# Side-chain changes in a nanobody against an archease domain

The binder covers a mixed surface on an archease domain-containing protein from a Caldisericota bacterium: a group of strands, the end of a helix, and loops bearing both charged and hydrophobic side chains. It is a nanobody (VHH) that engages this surface through its three complementarity-determining regions (CDRs) and part of its framework. All structures and outcomes here come from computational prediction rather than measurement, and real binding may differ.

Target sequence: MPIEEIKHTADIGIKVTGNSIEEVFSEAAKGVVNVAIEGKVEGDEEVHSFEFNGDTKEDLLVEWLNEVLYFLYEKGLVFKNLKKIVFVGEKVMIEAKFLKPENINYLLEIKSATYHNLKIEEKGKGFEVTVIFDT

Starting nanobody: QVQLVESGGGLVQAGGSLRLSCAASGFTSDFYIMAWYRQAPGKEREWVAAIVSINGTTRYADSVKGRFTISRDNAKNTVYLQMNSLKPEDTAVYYCNVKIFSIYEDIERYWGQGTQVTVSA

Modelled complex:
Amino acid sequence: MPIEEIKHTADIGIKVTGNSIEEVFSEAAKGVVNVAIEGKVEGDEEVHSFEFNGDTKEDLLVEWLNEVLYFLYEKGLVFKNLKKIVFVGEKVMIEAKFLKPENINYLLEIKSATYHNLKIEEKGKGFEVTVIFDT
Amino acid sequence: QVQLVESGGGLVQAGGSLRLSCAASGFTSDFYIMAWYRQAPGKEREWVAAIVSINGTTRYADSVKGRFTISRDNAKNTVYLQMNSLKPEDTAVYYCNVKIFSIYEDIERYWGQGTQVTVSA
Repeated sequence: MPIEEIKHTADIGIKVTGNSIEEVFSEAAKGVVNVAIEGKVEGDEEVHSFEFNGDTKEDLLVEWLNEVLYFLYEKGLVFKNLKKIVFVGEKVMIEAKFLKPENINYLLEIKSATYHNLKIEEKGKGFEVTVIFDT
Repeated sequence: QVQLVESGGGLVQAGGSLRLSCAASGFTSDFYIMAWYRQAPGKEREWVAAIVSINGTTRYADSVKGRFTISRDNAKNTVYLQMNSLKPEDTAVYYCNVKIFSIYEDIERYWGQGTQVTVSA
């Protein structure tokens, strides 16, 4: 199969908005959860810290979302909310709360967030981004 | 405008069966998740079952596995919940829910008005 045909057939996308770049990072991670699972998630809370380096906010967003996906599928930890997010130069530092449920009702397998047409754009009331995922 | 209309609720004896329907309209995305939730008197609304539009994957809450089956009629944009071996504990208002994903609009979630299911001992 051609790579382009496979990509179009298997890919999904979401649009998220936020009043700030920080909120876009939070809403995008919540979007991953909304796509991947259904039902109420209950479990012990865990706080985890992250540091990513990237030339652009889009690079940082992809790194962040791929880490959220890694936590979800490889560690069984479901993103709940940001506690802290700070941009310094070409770096983002994130402190985030996750839930560790006994069981996760996975609806889809999301392999990665991609750079396909990825741009965080300022629009009227804030910022928006469309993120395409490889499934 | 997105609309969800549930039907099929009613009164049934324990051990009996009911089939709920949810007719969905007013959206064009091919990527959505339809789900059934329920709310018993004095309790929080809880998830029951879900089906994914793009690949037909189904999932169920533990309390209903093996008794309930969710299905979708692609041609009608209608989702069903077949409820077998009903118990008094299944008594609740059952709500249809859709999460709609799109590259054009934010993630949207809509609820139906609900349909009452009453299971008598």

Residues are numbered sequentially along each chain, not by an antibody scheme. Each trial changes the nanobody and is compared with the parent sequence, the best design up to that point. Changes are carried forward only where stated.

## CDR3 along the target's strands and helix

Trial 1 changes phenylalanine 101 to tryptophan and aspartate 106 to proline, both in CDR3. Phe101 rests against the target's Ile14, Asn34 and Val35, while Asp106 packs against and hydrogen-bonds to the target's Thr17. The variant ranks higher and becomes the parent sequence. Trp101 keeps the contacts with Ile14 and Val35, and Pro106 lies against the target's Lys15. Elsewhere, the binder's Ile33, Ala50 and Ile107 gain packing, while its Phe31 loses touch with the target's Val35 and Leu108. The larger ring may suit this hydrophobic site and proline may stiffen the loop, but their contributions cannot be separated.

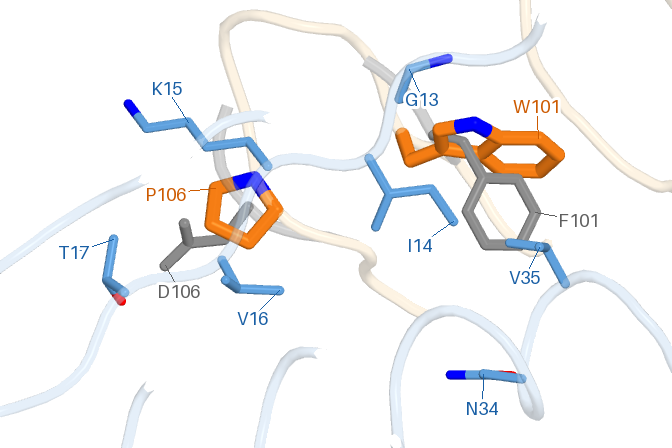
Phenylalanine 101 to tryptophan and aspartate 106 to proline near the target's Ile14, Lys15, Thr17 and Val35, with old side chains in gray, new ones in orange and target residues in blue. In every panel, a dashed line is a polar contact in that particular model; a bond that most other predictions lack is treated as absent in the text.

Trial 2 changes proline 106 to glutamate and arginine 109 to lysine. Pro106 sits against the target's Lys15, and Arg109, also in CDR3, forms a salt bridge with the target's Glu38. The calculation strongly disfavors the pair and yields no reliable binding pose. Lysine keeps the positive charge but lacks arginine's reach and flat hydrogen-bonding group, which may matter at Glu38. Losing the proline could also contribute.

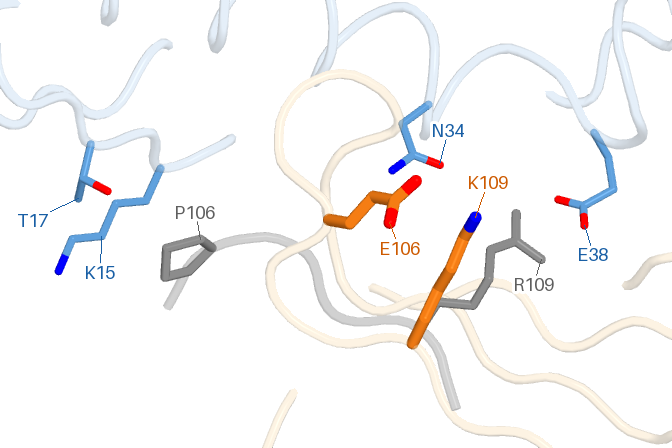
Proline 106 to glutamate and arginine 109 to lysine, overlaid on the parent's pose near the target's Lys15 and Glu38.

Trial 3 changes tyrosine 104 to isoleucine and proline 106 to isoleucine. Both positions meet the target's Lys15, Tyr104 through a backbone hydrogen bond and Pro106 through packing. This variant falls far behind in the prediction, and its placement on the target is uncertain. Because isoleucine can make the same backbone bond, an altered loop shape is a plausible cause.

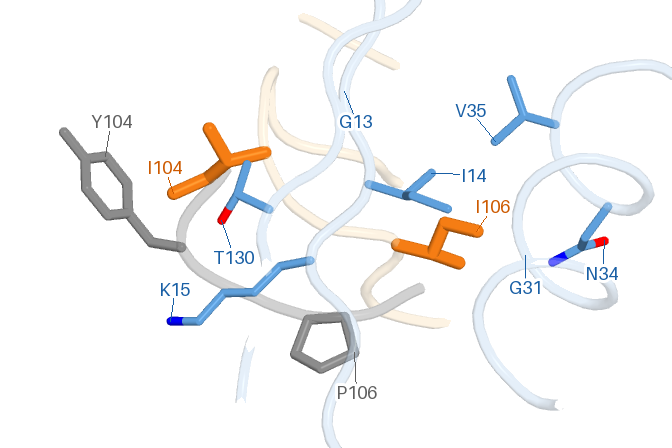
Tyrosine 104 to isoleucine and proline 106 to isoleucine, with the target's Gly13, Ile14, Lys15 and Thr130.

## The loops at the rim of the interface

Trial 4 changes phenylalanine 31 to threonine in CDR1. In the current parent sequence, this ring only grazes the target's Asp11. The modelled interaction gets stronger, and the change is kept. Thr31 makes no persistent contact with the target, so no new interaction explains the gain. A small polar residue may simply suit this spot better than a hydrophobic ring with little to pack against.

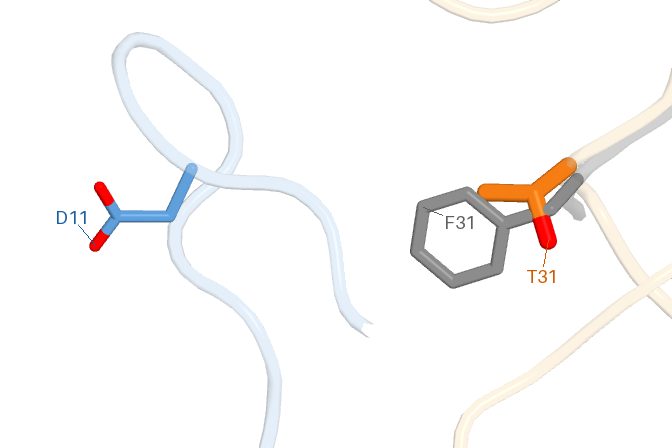
Phenylalanine 31 to threonine beside the target's Asp11.

Trial 5 changes isoleucine 54 to arginine in CDR2 and tyrosine 104 to glutamate in CDR3. Ile54 packs against the target's Leu108, and Tyr104 makes its backbone bond to the target's Lys15. The variant ranks lower. The binder shifts, with Arg54 hydrogen-bonding to the target's Thr9 and Glu104 to its His116. Some new packing appears, but the binder's Tyr37 loses its packing on Glu38, its Glu44 a salt bridge to Lys40, and its Lys99 a hydrogen bond to Asn34. The new contacts apparently do not compensate for those given up.

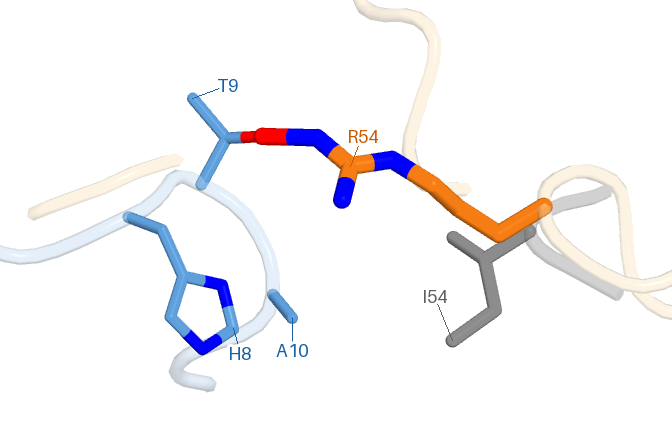
Isoleucine 54 to arginine near the target's His8, Thr9 and Ala10, with the parent overlaid on the variant's pose.

Trial 6 changes serine 102 to aspartate and proline 106 to arginine in CDR3. Ser102 pairs backbone to backbone with the target's Lys15, while Pro106 now only brushes Lys15 and Thr17. The pair is expected to reduce affinity sharply, and no dependable pose emerges. Aspartate is a poor strand former and may upset the backbone pairing, while arginine removes the proline's constraint and brings positive charge near Lys15. Either could be responsible.

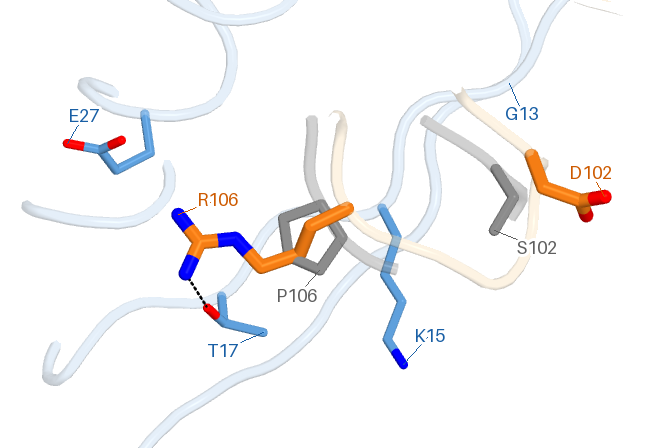
Serine 102 to aspartate and proline 106 to arginine, with the target's Gly13, Lys15, Thr17 and Glu27.

## Around the target's Glu38 and Leu107

Trial 7 changes isoleucine 33 to threonine and alanine 35 to leucine in CDR1. Ile33 packs against the target's Leu107, and Ala35 scarcely reaches the target's Glu38. The variant comes out ahead in the prediction, and both changes enter the parent sequence. Leu35 now packs against Glu38, while Thr33 retains only a light contact with Leu107. The binder's Lys99 trades a hydrogen bond to the target's Asn34 for packing, and its Ile107 gains contact with the helix at Gly31 and Val35. The binder's Tyr37 and Ala50 lose packing on Glu38 and Leu107, respectively. Leucine may fill space beside the glutamate while threonine makes room nearby, although neither change is tested alone.

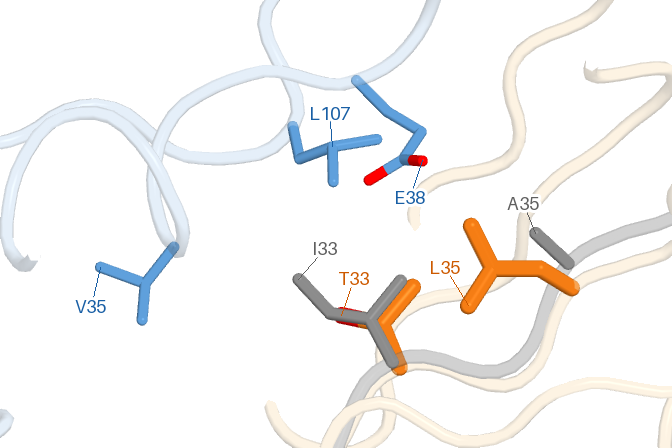
Isoleucine 33 to threonine and alanine 35 to leucine, with the target's Val35, Glu38 and Leu107.

Trial 8 changes leucine 35 to phenylalanine and lysine 99 to tyrosine. Leu35 lies against the target's Glu38. Lys99, in CDR3, forms a salt bridge with that glutamate, packs on the target's Asn34 and hydrogen-bonds to the backbone of Asn34 and Ile37. The result ranks far lower and has no trustworthy pose. Tyrosine cannot replace a charged amine that serves both an acid and the carbonyls at a helix end, and two aromatic rings may also crowd the site.

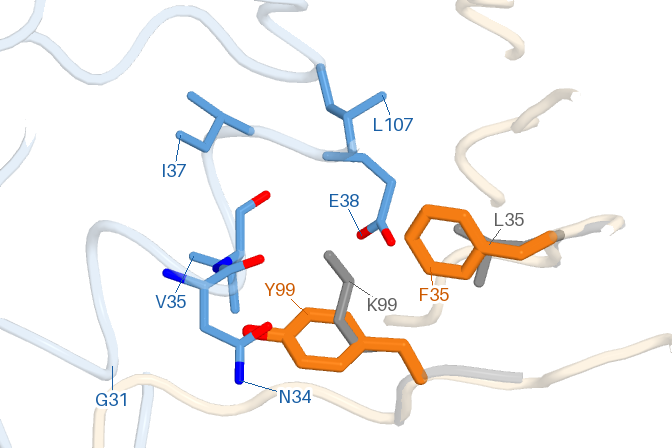
Leucine 35 to phenylalanine and lysine 99 to tyrosine, overlaid on the parent's pose near the target's Asn34, Ile37 and Glu38.

Trial 9 changes asparagine 55 to aspartate in CDR2 and arginine 109 to asparagine in CDR3. Asn55 lightly touches the target's Leu107 and Leu108, and Arg109 pairs with its Glu38. The modelled interaction gets much weaker. Neither new residue holds a contact with the target. The binder's Lys99 also loses its packing on Asn34 and its bond to the Ile37 backbone, and its Trp47 leaves Gly39. Removing the salt bridge probably loosens this region, though an acid near two leucines may add to the cost.

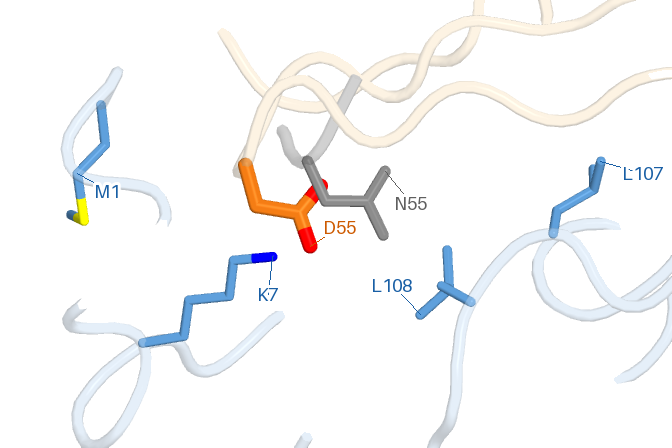
Asparagine 55 to aspartate, with the target's Met1, Lys7, Leu107 and Leu108.

## The target's Leu107–Leu108 patch

Trial 10 changes threonine 33 to leucine, at a CDR1 position that just reaches the target's Leu107. The change is strongly disfavored by the calculation. Leu33 does pack against Leu107, and the binder's Val52 gains contact with Leu108, so the contacts do not account for the drop. Threonine and the original isoleucine both branch at the beta carbon, and leucine's different shape may fit less well here.

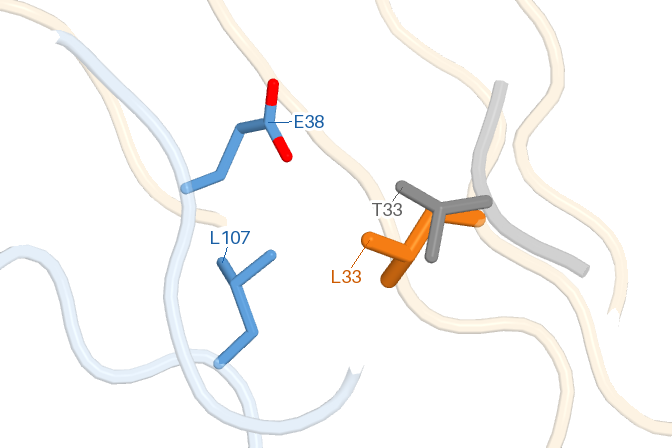
Threonine 33 to leucine, with the target's Glu38 and Leu107.

Trial 11 changes asparagine 55 to tryptophan, where the old side chain skims the target's Leu107 and Leu108. The variant comes out behind in the prediction. Trp55 packs against the target's Leu108 and Thr135, and the binder's Arg59 gains packing on Tyr106, but its Ile54 loses contact with Leu108. The large ring seems to displace an existing hydrophobic contact rather than supplement it.

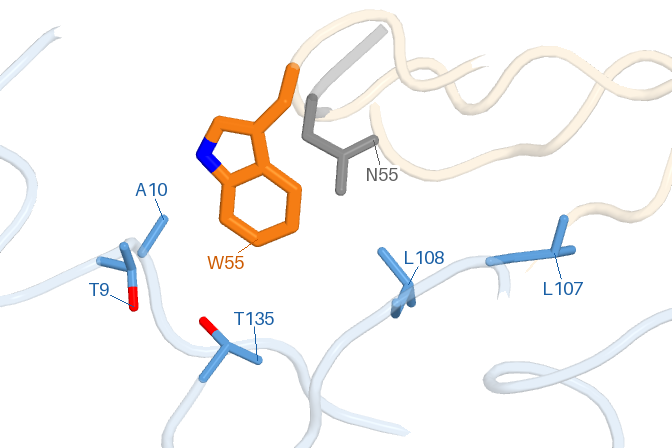
Asparagine 55 to tryptophan, with the target's Thr9, Ala10, Leu107, Leu108 and Thr135.

Trial 12 changes valine 52 to isoleucine in CDR2, where valine packs against the target's Leu107. The variant ranks about level with the parent sequence, which is retained. Ile52 reaches both Leu107 and Leu108. The extra carbon appears to be tolerated, with no evident benefit from the added contact.

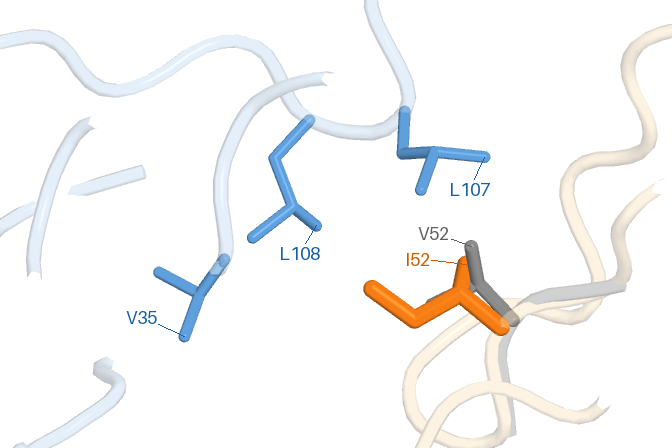
Valine 52 to isoleucine, with the target's Val35, Leu107 and Leu108.

Trial 13 changes valine 52 to leucine and arginine 109 to asparagine. The old residues pack on the target's Leu107 and form a salt bridge with its Glu38, respectively. A large reduction in affinity is expected, and the binder has no well-defined pose. The arginine change, shared with trial 9, is the likelier cause, so this says little about leucine at position 52.

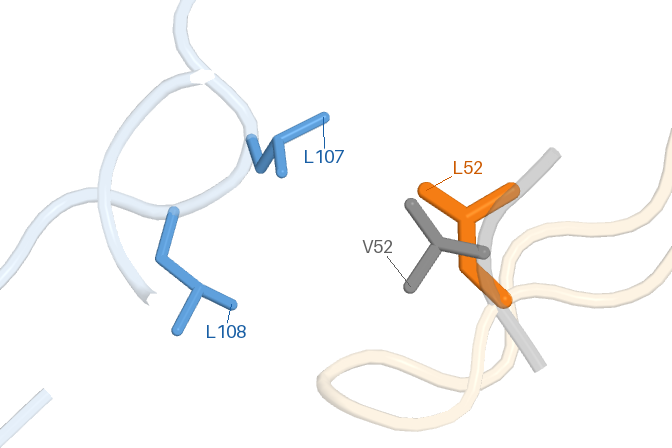
Valine 52 to leucine beside the target's Leu107 and Leu108.

## CDR3 and its neighbors at the helix end

Trial 14 changes alanine 50 to glycine in CDR2 and arginine 109 to serine. Ala50 makes marginal contact with the target's Leu107, while Arg109 supplies its salt bridge to the target's Glu38. The pair ranks far lower. Neither replacement stays in contact with the target. The binder's Trp47 loses its packing on Gly39, and its Lys99 switches from packing on Asn34 to hydrogen-bonding with it. Serine is too short and lacks the charge to take over from arginine, and glycine may also loosen the binder's strand.

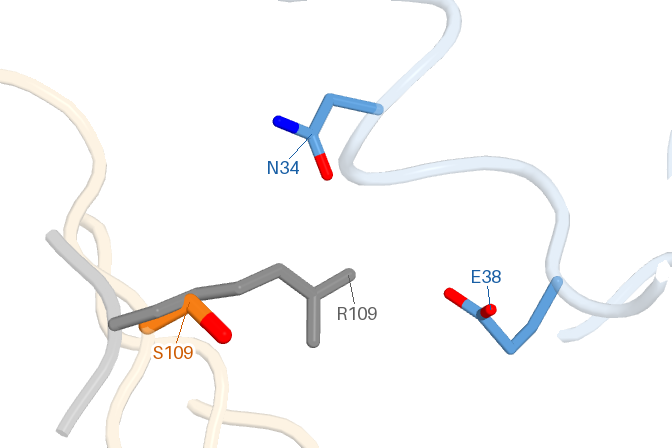
Arginine 109 to serine, with the target's Asn34 and Glu38.

Trial 15 changes tyrosine 104 to glutamine and arginine 109 to tryptophan. Tyr104 makes a backbone bond to the target's Lys15, and Arg109 pairs with its Glu38. The prediction puts this variant far behind the parent sequence. Gln104 preserves the backbone bond, but Trp109 merely brushes the target's Asn34. Despite some contacts gained elsewhere, the binder's Lys99 loses its bond to the Ile37 backbone and its Ile107 no longer packs on Asn34. The lost salt bridge is again the likely cause, and bulk does not appear to substitute for it.

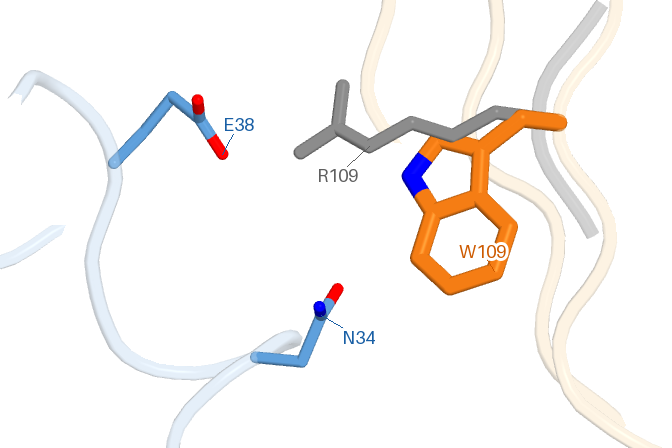
Arginine 109 to tryptophan, with the target's Asn34 and Glu38.

## The resulting complex

The best design is the one from trial 7, which also carries the changes from trials 1 and 4: Thr31, Thr33, Leu35, Trp101 and Pro106. It ranks far higher than the starting nanobody, and its interface is predicted with confidence.

Final nanobody: QVQLVESGGGLVQAGGSLRLSCAASGFTSDTYTMLWYRQAPGKEREWVAAIVSINGTTRYADSVKGRFTISRDNAKNTVYLQMNSLKPEDTAVYYCNVKIWSIYEPIERYWGQGTQVTVSA

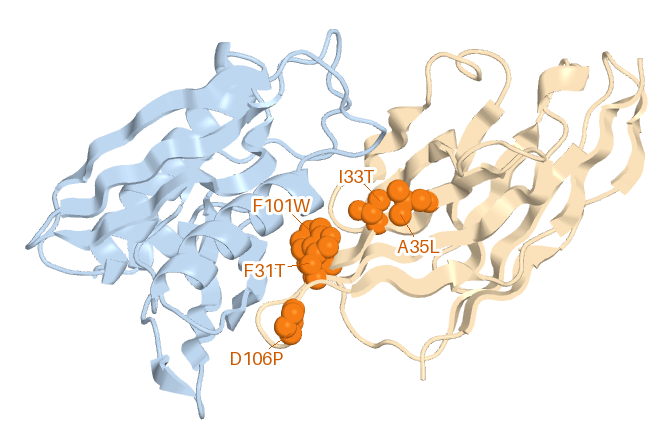
The final complex, with the target in pale blue, the binder in pale orange and side chains that differ from the start as orange spheres.

## What the predictions favor on this target

The target's Glu38 appears to be the center of the interface. The predictions favor surrounding it with the binder's Lys99 and Arg109 as salt-bridge partners, Tyr37 as a hydrogen-bond partner, and Leu35 and Trp47 for packing. Every variant that replaces Lys99 or Arg109 ranks far lower, even with lysine at 109, although each also carries a second change. Nearby, the framework's Glu44 pairs with the target's Lys40.

Along the target's strands, the favored CDR3 makes backbone bonds from residues 102–104 to Lys15 and Thr130. It also presents hydrophobic side chains: Trp101 and Ile107 to the helix around Val35, and Ile103 to Gly13 and Thr130. Proline is the best-supported choice at binder position 106, though only from paired changes.

The target's Leu107 and Leu108 are best met by medium-sized aliphatic residues, valine or isoleucine at binder position 52 and isoleucine at 54, with Arg59 bonding to the backbone of the target's Tyr106. Threonine suits binder positions 31 and 33. The predictions argue against giving up positive charge at Glu38, and against leucine at 33 or tryptophan at 55, both of which add packing yet rank lower.